# A nanobody against a Comamonadaceae toxin

The target is a toxin from Comamonadaceae, or possibly one domain of it. Its binding site combines a helix with neighbouring strands and loops, presenting both hydrophobic and charged surfaces.

Target sequence: MAVAPGIKPRGLMPAADETDLTCAYNAHVKAPKLFNWSPEKNQLLLRERGISFERIVFEIASGNELAVLEHPNQDSYPGQKISMVQVDEYVYAVPFIETETELFLKTIIPSRKATRQYRR

Starting binder, a 119-residue nanobody: QVKLQESGGGLVQPGGSLRLSCASSVPISRFNAMGWYRQAPGKQRELVAGILRNGATIYADSVKGRFTISRDDAKNTVFLQMNSLTTEDTAVYYCNAYYKTSRERANYWGQGTQVTVSS

Numbering runs sequentially along each chain, with no antibody scheme, and residues belong to the binder unless marked as the target's. The structures and binding outcomes are all computed, with no affinity measurements behind them.

At the start, CDR1, CDR2 and the framework gather around F58 on the target's helix, while CDR3 reaches the helix's end and target E65. Each round mutates the incumbent, the best design so far, and is compared with it.

## CDR2 and the edge of CDR3

Round 1 makes G50L in CDR2, where the glycine only grazes target F58. The variant ranks far lower and is dropped. No reliable pose emerges; leucine may need room that the target's ring occupies.

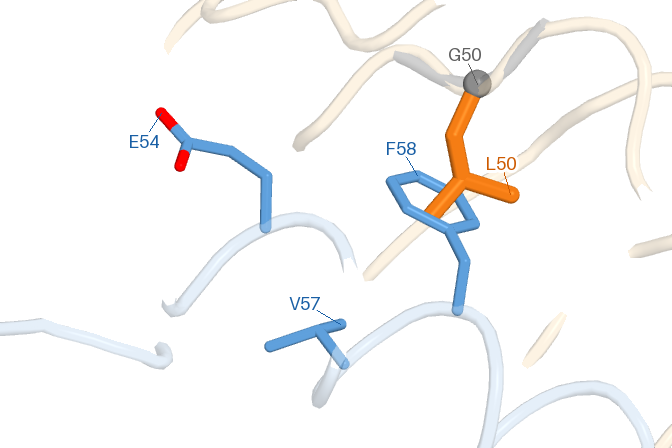
G50L, laid onto the earlier pose beside target E54, V57 and F58, with the old side chain gray, the new one orange and target residues blue. Only one of the repeated predictions is pictured each time, with dashes for its possible hydrogen bonds; a bond that most other predictions lack is treated as absent in the text.

Round 2 tries G50A/Y99H, changing that glycine and a CDR3 tyrosine that brushes target K30 and P32. The pair comes out far behind in the prediction, again without a trustworthy pose. Position 50 may not admit even a methyl, though the histidine could be responsible.

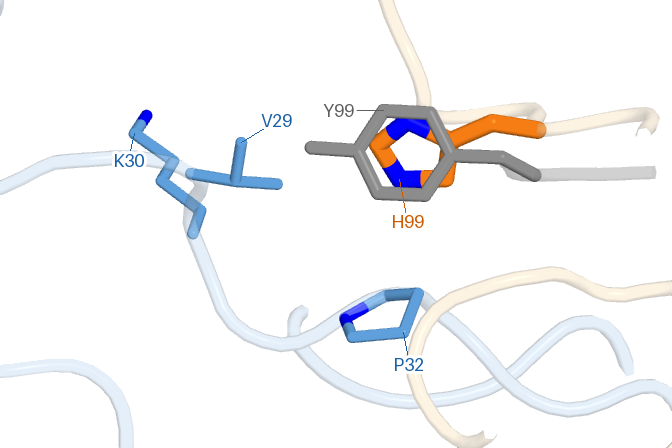
Y99H near target V29, K30 and P32.

Round 3, Y99F, removes only the hydroxyl from that lightly touching tyrosine. The ranking holds level, so tyrosine stays. Phenylalanine rests against target P32, and the hydroxyl appears dispensable.

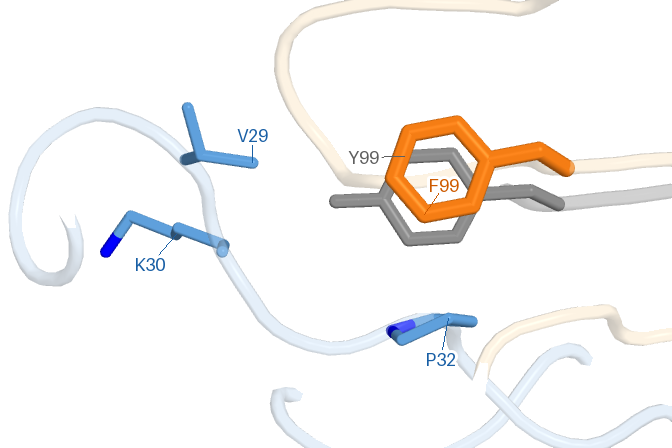
Y99F with target V29, K30 and P32.

Round 4 introduces L52T at a CDR2 leucine lying against target W37, V57 and F58. It is expected to enhance affinity and becomes the incumbent. Threonine keeps only target F58, but the pose adjusts: N54 hydrogen-bonds to the target's F35 backbone and A56 meets target W37. The smaller side chain probably lets the loop settle closer.

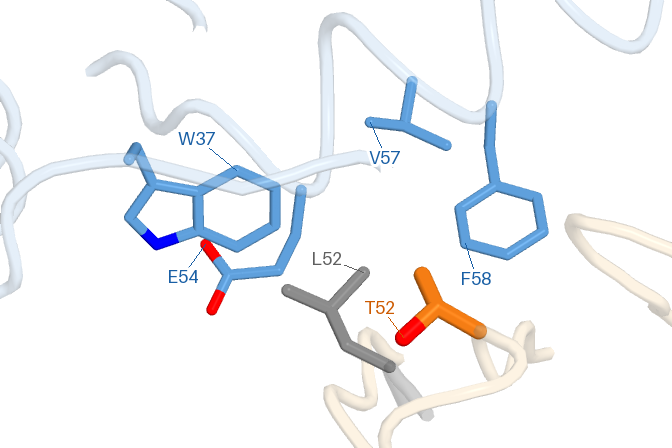
L52T among target W37, E54, V57 and F58.

## Along the target's helix

Round 5 is Y98F, at a CDR3 ring nestled against target F35, I60 and A61. The variant ranks higher and is carried forward. The ring keeps all these partners, K100 gains target I60, and framework Y37 moves its hydrogen bond from the target's F58 backbone to target S62. This hydrophobic patch plausibly prefers a ring with no hydroxyl to strip of water.

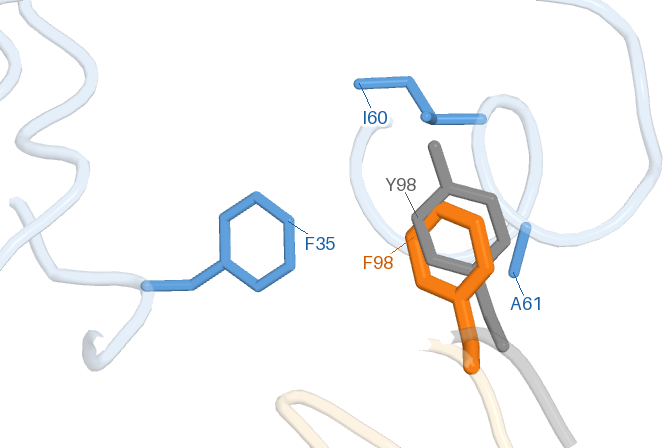
Y98F against target F35, I60 and A61.

In round 6, A33G/T52L alters two residues that touch target F58. The prediction puts the pair far behind. Leucine regains its old contacts, glycine makes no lasting ones, and F98 slides from target F35 and I60 toward target V57 and F58. Leucine was already the less favored choice at 52, and losing alanine's methyl may add to the cost.

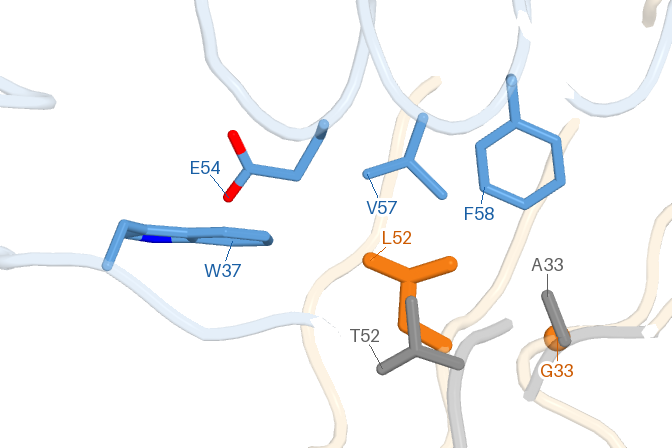
A33G/T52L with target W37, E54, V57 and F58.

Round 7 brings N96L/N107R to CDR3, where N96 has no stable partner and N107 hydrogen-bonds to the target's A61 backbone. The pair comes out ahead in the prediction and takes over as incumbent. Leucine contacts target A61, and arginine bonds to the backbone of both target I60 and A61. Y37 returns to the target's F58 backbone, while T52 loses touch with that residue. Arginine suits the exposed carbonyls at a helix end and leucine adds nonpolar cover, but their contributions cannot be separated.

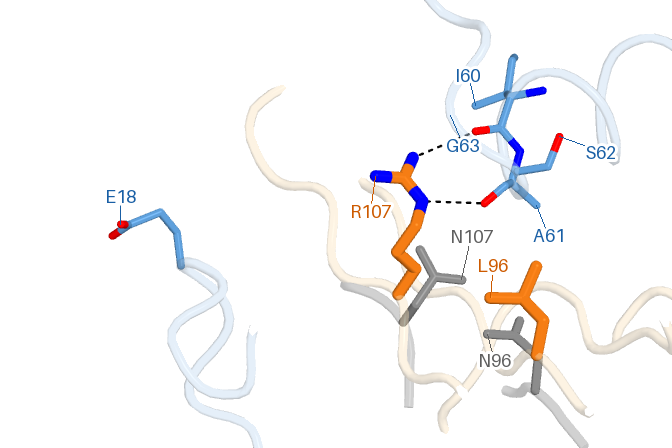
N96L/N107R near target I60, A61, S62 and G63.

## The CDR3 tip and its surroundings

Round 8 tests S102P. The serine lies against target K81, F96 and E98, hydrogen-bonds to target K81 and E98, and also bonds to the latter through its own backbone. Predicted affinity falls sharply. Proline retains only a contact with target E98, probably because it lacks a backbone NH and constrains the loop.

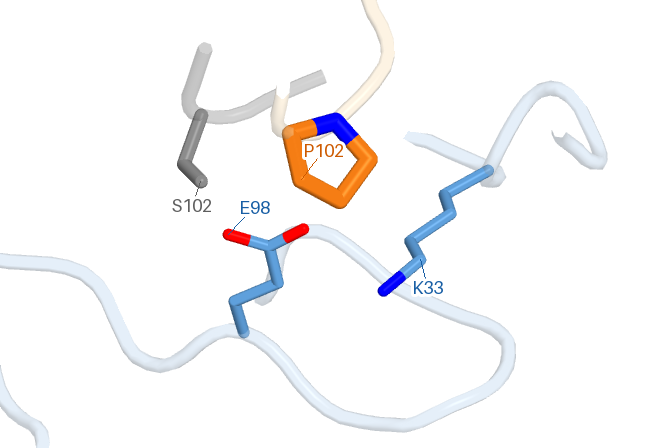
S102P near target K33 and E98, with the old binder laid onto the new pose.

Round 9 combines F31Y/Y99M; F31 skims target P32, and Y99 now rests on it. The variant ranks lower. Y31 still only skims the proline, methionine finds no steady partner, and S102 loses target K81. Losing the ring at 99 is a plausible cause, although F31Y is not tested alone.

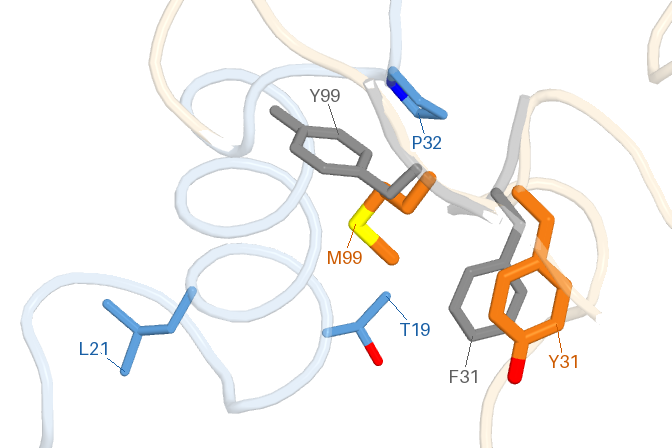
F31Y/Y99M with target T19, L21 and P32.

Round 10, R105Y, replaces an arginine that lies along target E65, forms a salt bridge with it and hydrogen-bonds to its backbone. This is expected to reduce affinity greatly. Tyrosine scarcely reaches the glutamate, and a neutral ring presumably cannot replace the charge pairing.

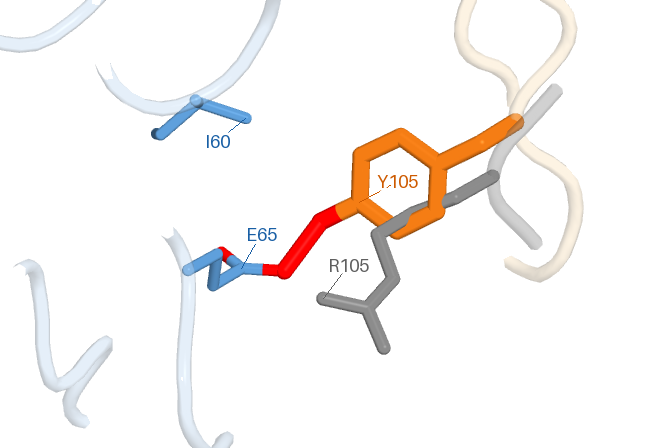
R105Y beside target I60 and E65.

Round 11 makes S102A, at the serine bonded to target K81 and E98. The prediction is essentially unchanged, and serine is retained. Alanine loses the side-chain hydrogen bonds but still fits against target K81, F96 and E98 and keeps the backbone bond. Set beside proline, this suggests that fit and backbone bonding matter more than the hydroxyl.

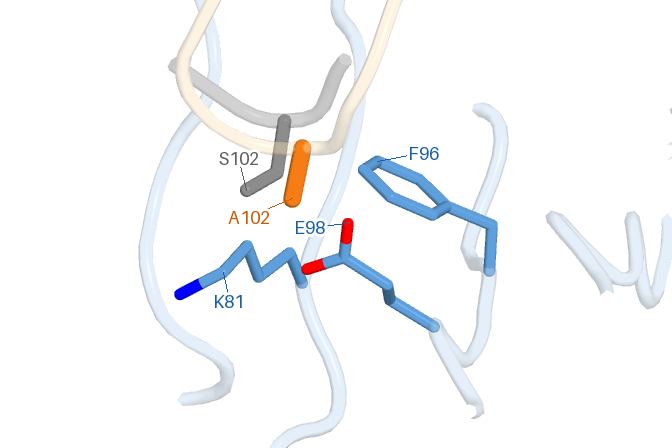
S102A against target K81, F96 and E98.

## CDR1 and CDR3 contacts across the site

Round 12 tries S29N at a CDR1 serine on the fringe of target P32. It ranks about level and is not adopted. Asparagine remains just as peripheral, which likely explains the tie.

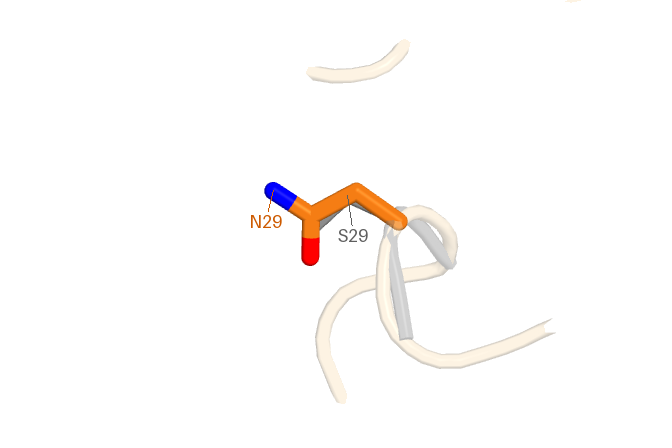
S29N, with no target residue close enough to draw.

Round 13 pairs R53W/S102Q, changing a CDR2 arginine that contacts target P32 and L34 and the serine bonded to target K81 and E98. The design ranks much lower. Tryptophan keeps only target L34, glutamine touches target K33 and E98 without the old hydrogen bonds, and N54 loses its bond to target F35. Glutamine may be too long for a spot that accepts serine and alanine, but either mutation could be the cause.

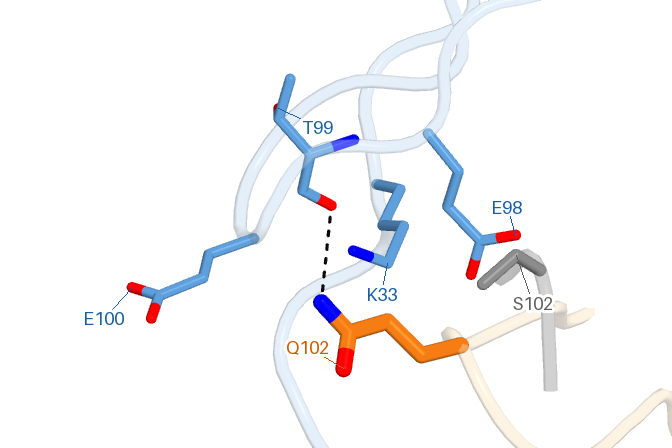
S102Q near target K33, E98, T99 and E100, with the old binder laid onto the new pose.

Round 14 applies S29I/N32H. S29 grazes target P32, while N32 touches target F35 and hydrogen-bonds to the target's K33 backbone. A large loss of affinity is predicted. Isoleucine makes no persistent contact, yet histidine keeps asparagine's interactions and adds target P32. Although the pose shifts, these contacts do not explain so large a drop.

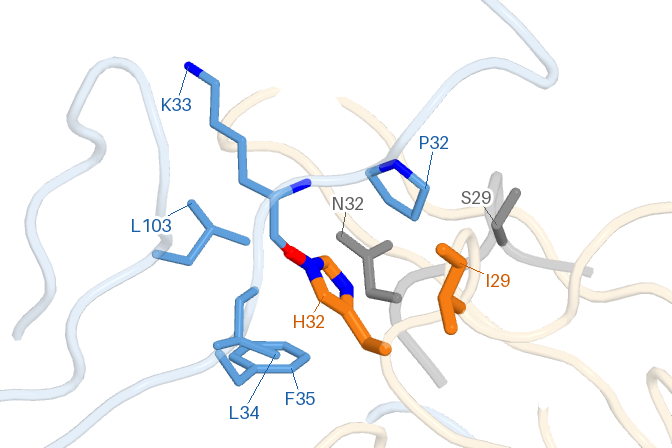
N32H/S29I with target P32, K33, L34 and F35.

Round 15 makes G35P/R107E, at a glycine just touching target F58 and the arginine bonded to the target's helix end. It comes out far behind in the prediction. Proline presses on target F58, glutamate loses the backbone bonds, and L96 leaves target A61. Glutamate cannot donate hydrogen bonds to carbonyls and proline may distort its strand, so both could contribute.

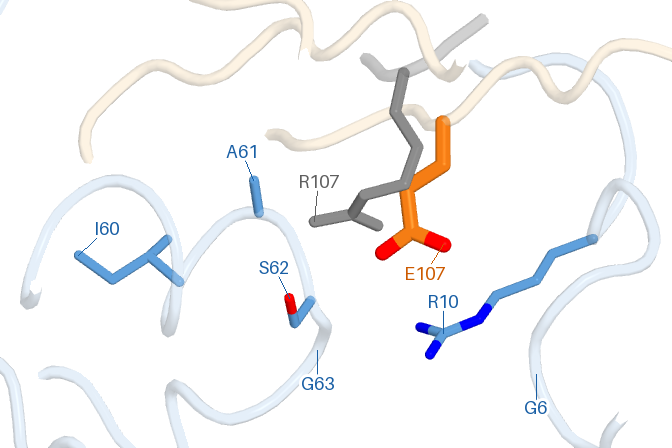
R107E near target I60, A61, S62 and G63.

Round 16, S29T, returns to the serine at the margin of target P32. Predicted binding is about the same, so the incumbent stands. Threonine also makes only glancing contact, suggesting that small polar residues are interchangeable here.

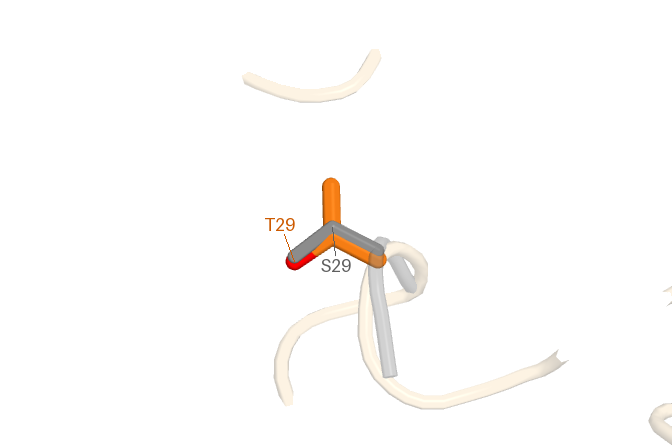
S29T, with no target residue near enough to show.

Round 17 puts Y99V in place of the ring resting on target P32. The variant ranks lower and is set aside. Valine makes no stable contact, and S102 loses target K81 and F96. Together with the phenylalanine and methionine results, this suggests that an aromatic ring on the proline helps position the CDR3 tip.

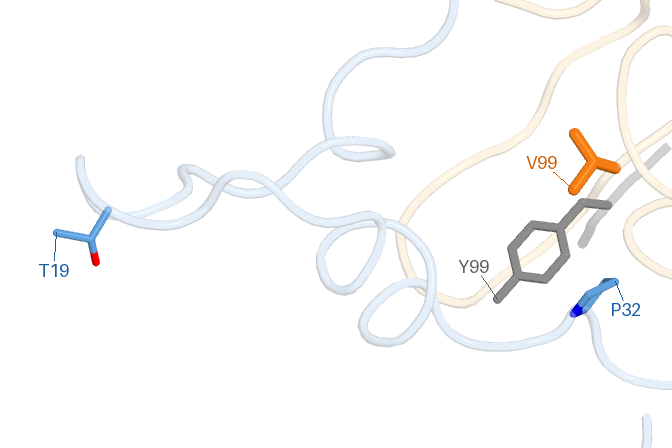
Y99V near target T19 and P32.

## What this target wants

The best design is the round 7 incumbent, carrying L52T/N96L/Y98F/N107R. It ranks far above the start, and its interface is predicted with confidence.

Final sequence: QVKLQESGGGLVQPGGSLRLSCASSVPISRFNAMGWYRQAPGKQRELVAGITRNGATIYADSVKGRFTISRDDAKNTVFLQMNSLTTEDTAVYYCLAFYKTSRERARYWGQGTQVTVSS

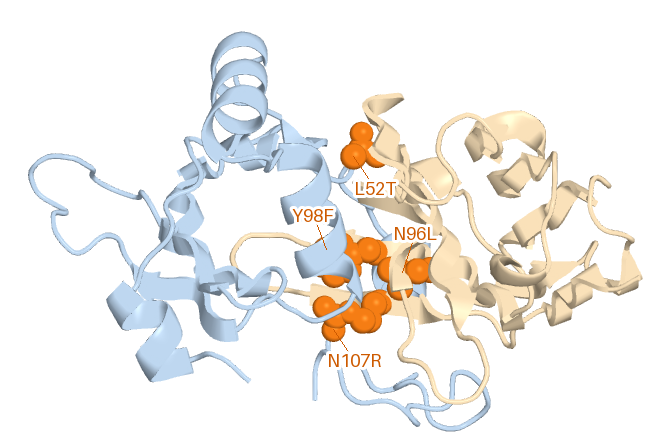
The whole final complex, with the target pale blue, the binder pale orange and side chains that differ from the start as orange spheres.

The predictions favor a close fit around target F58, which A33, Y37, L47 and I58 surround, with glycine kept at 50 and threonine preferred to leucine at 52. Phenylalanine at 98 suits the hydrophobic patch of target F35, I60 and A61, and L96 with R107, favored as a pair, covers the helix end.

Further out, they favor arginine at 105 for target E65, tyrosine or phenylalanine at 99 for target P32, and serine or alanine at 102, bonded through its backbone to target E98. Position 29 accepts serine, asparagine or threonine without gain.

The predictions argue against bulk at 50, proline at 102, and losing the ring at 99 or the charge at 105. Glycine at 33, proline at 35, histidine at 32, tryptophan at 53, glutamine at 102 and glutamate at 107 also deserve caution, although each appears only alongside another mutation.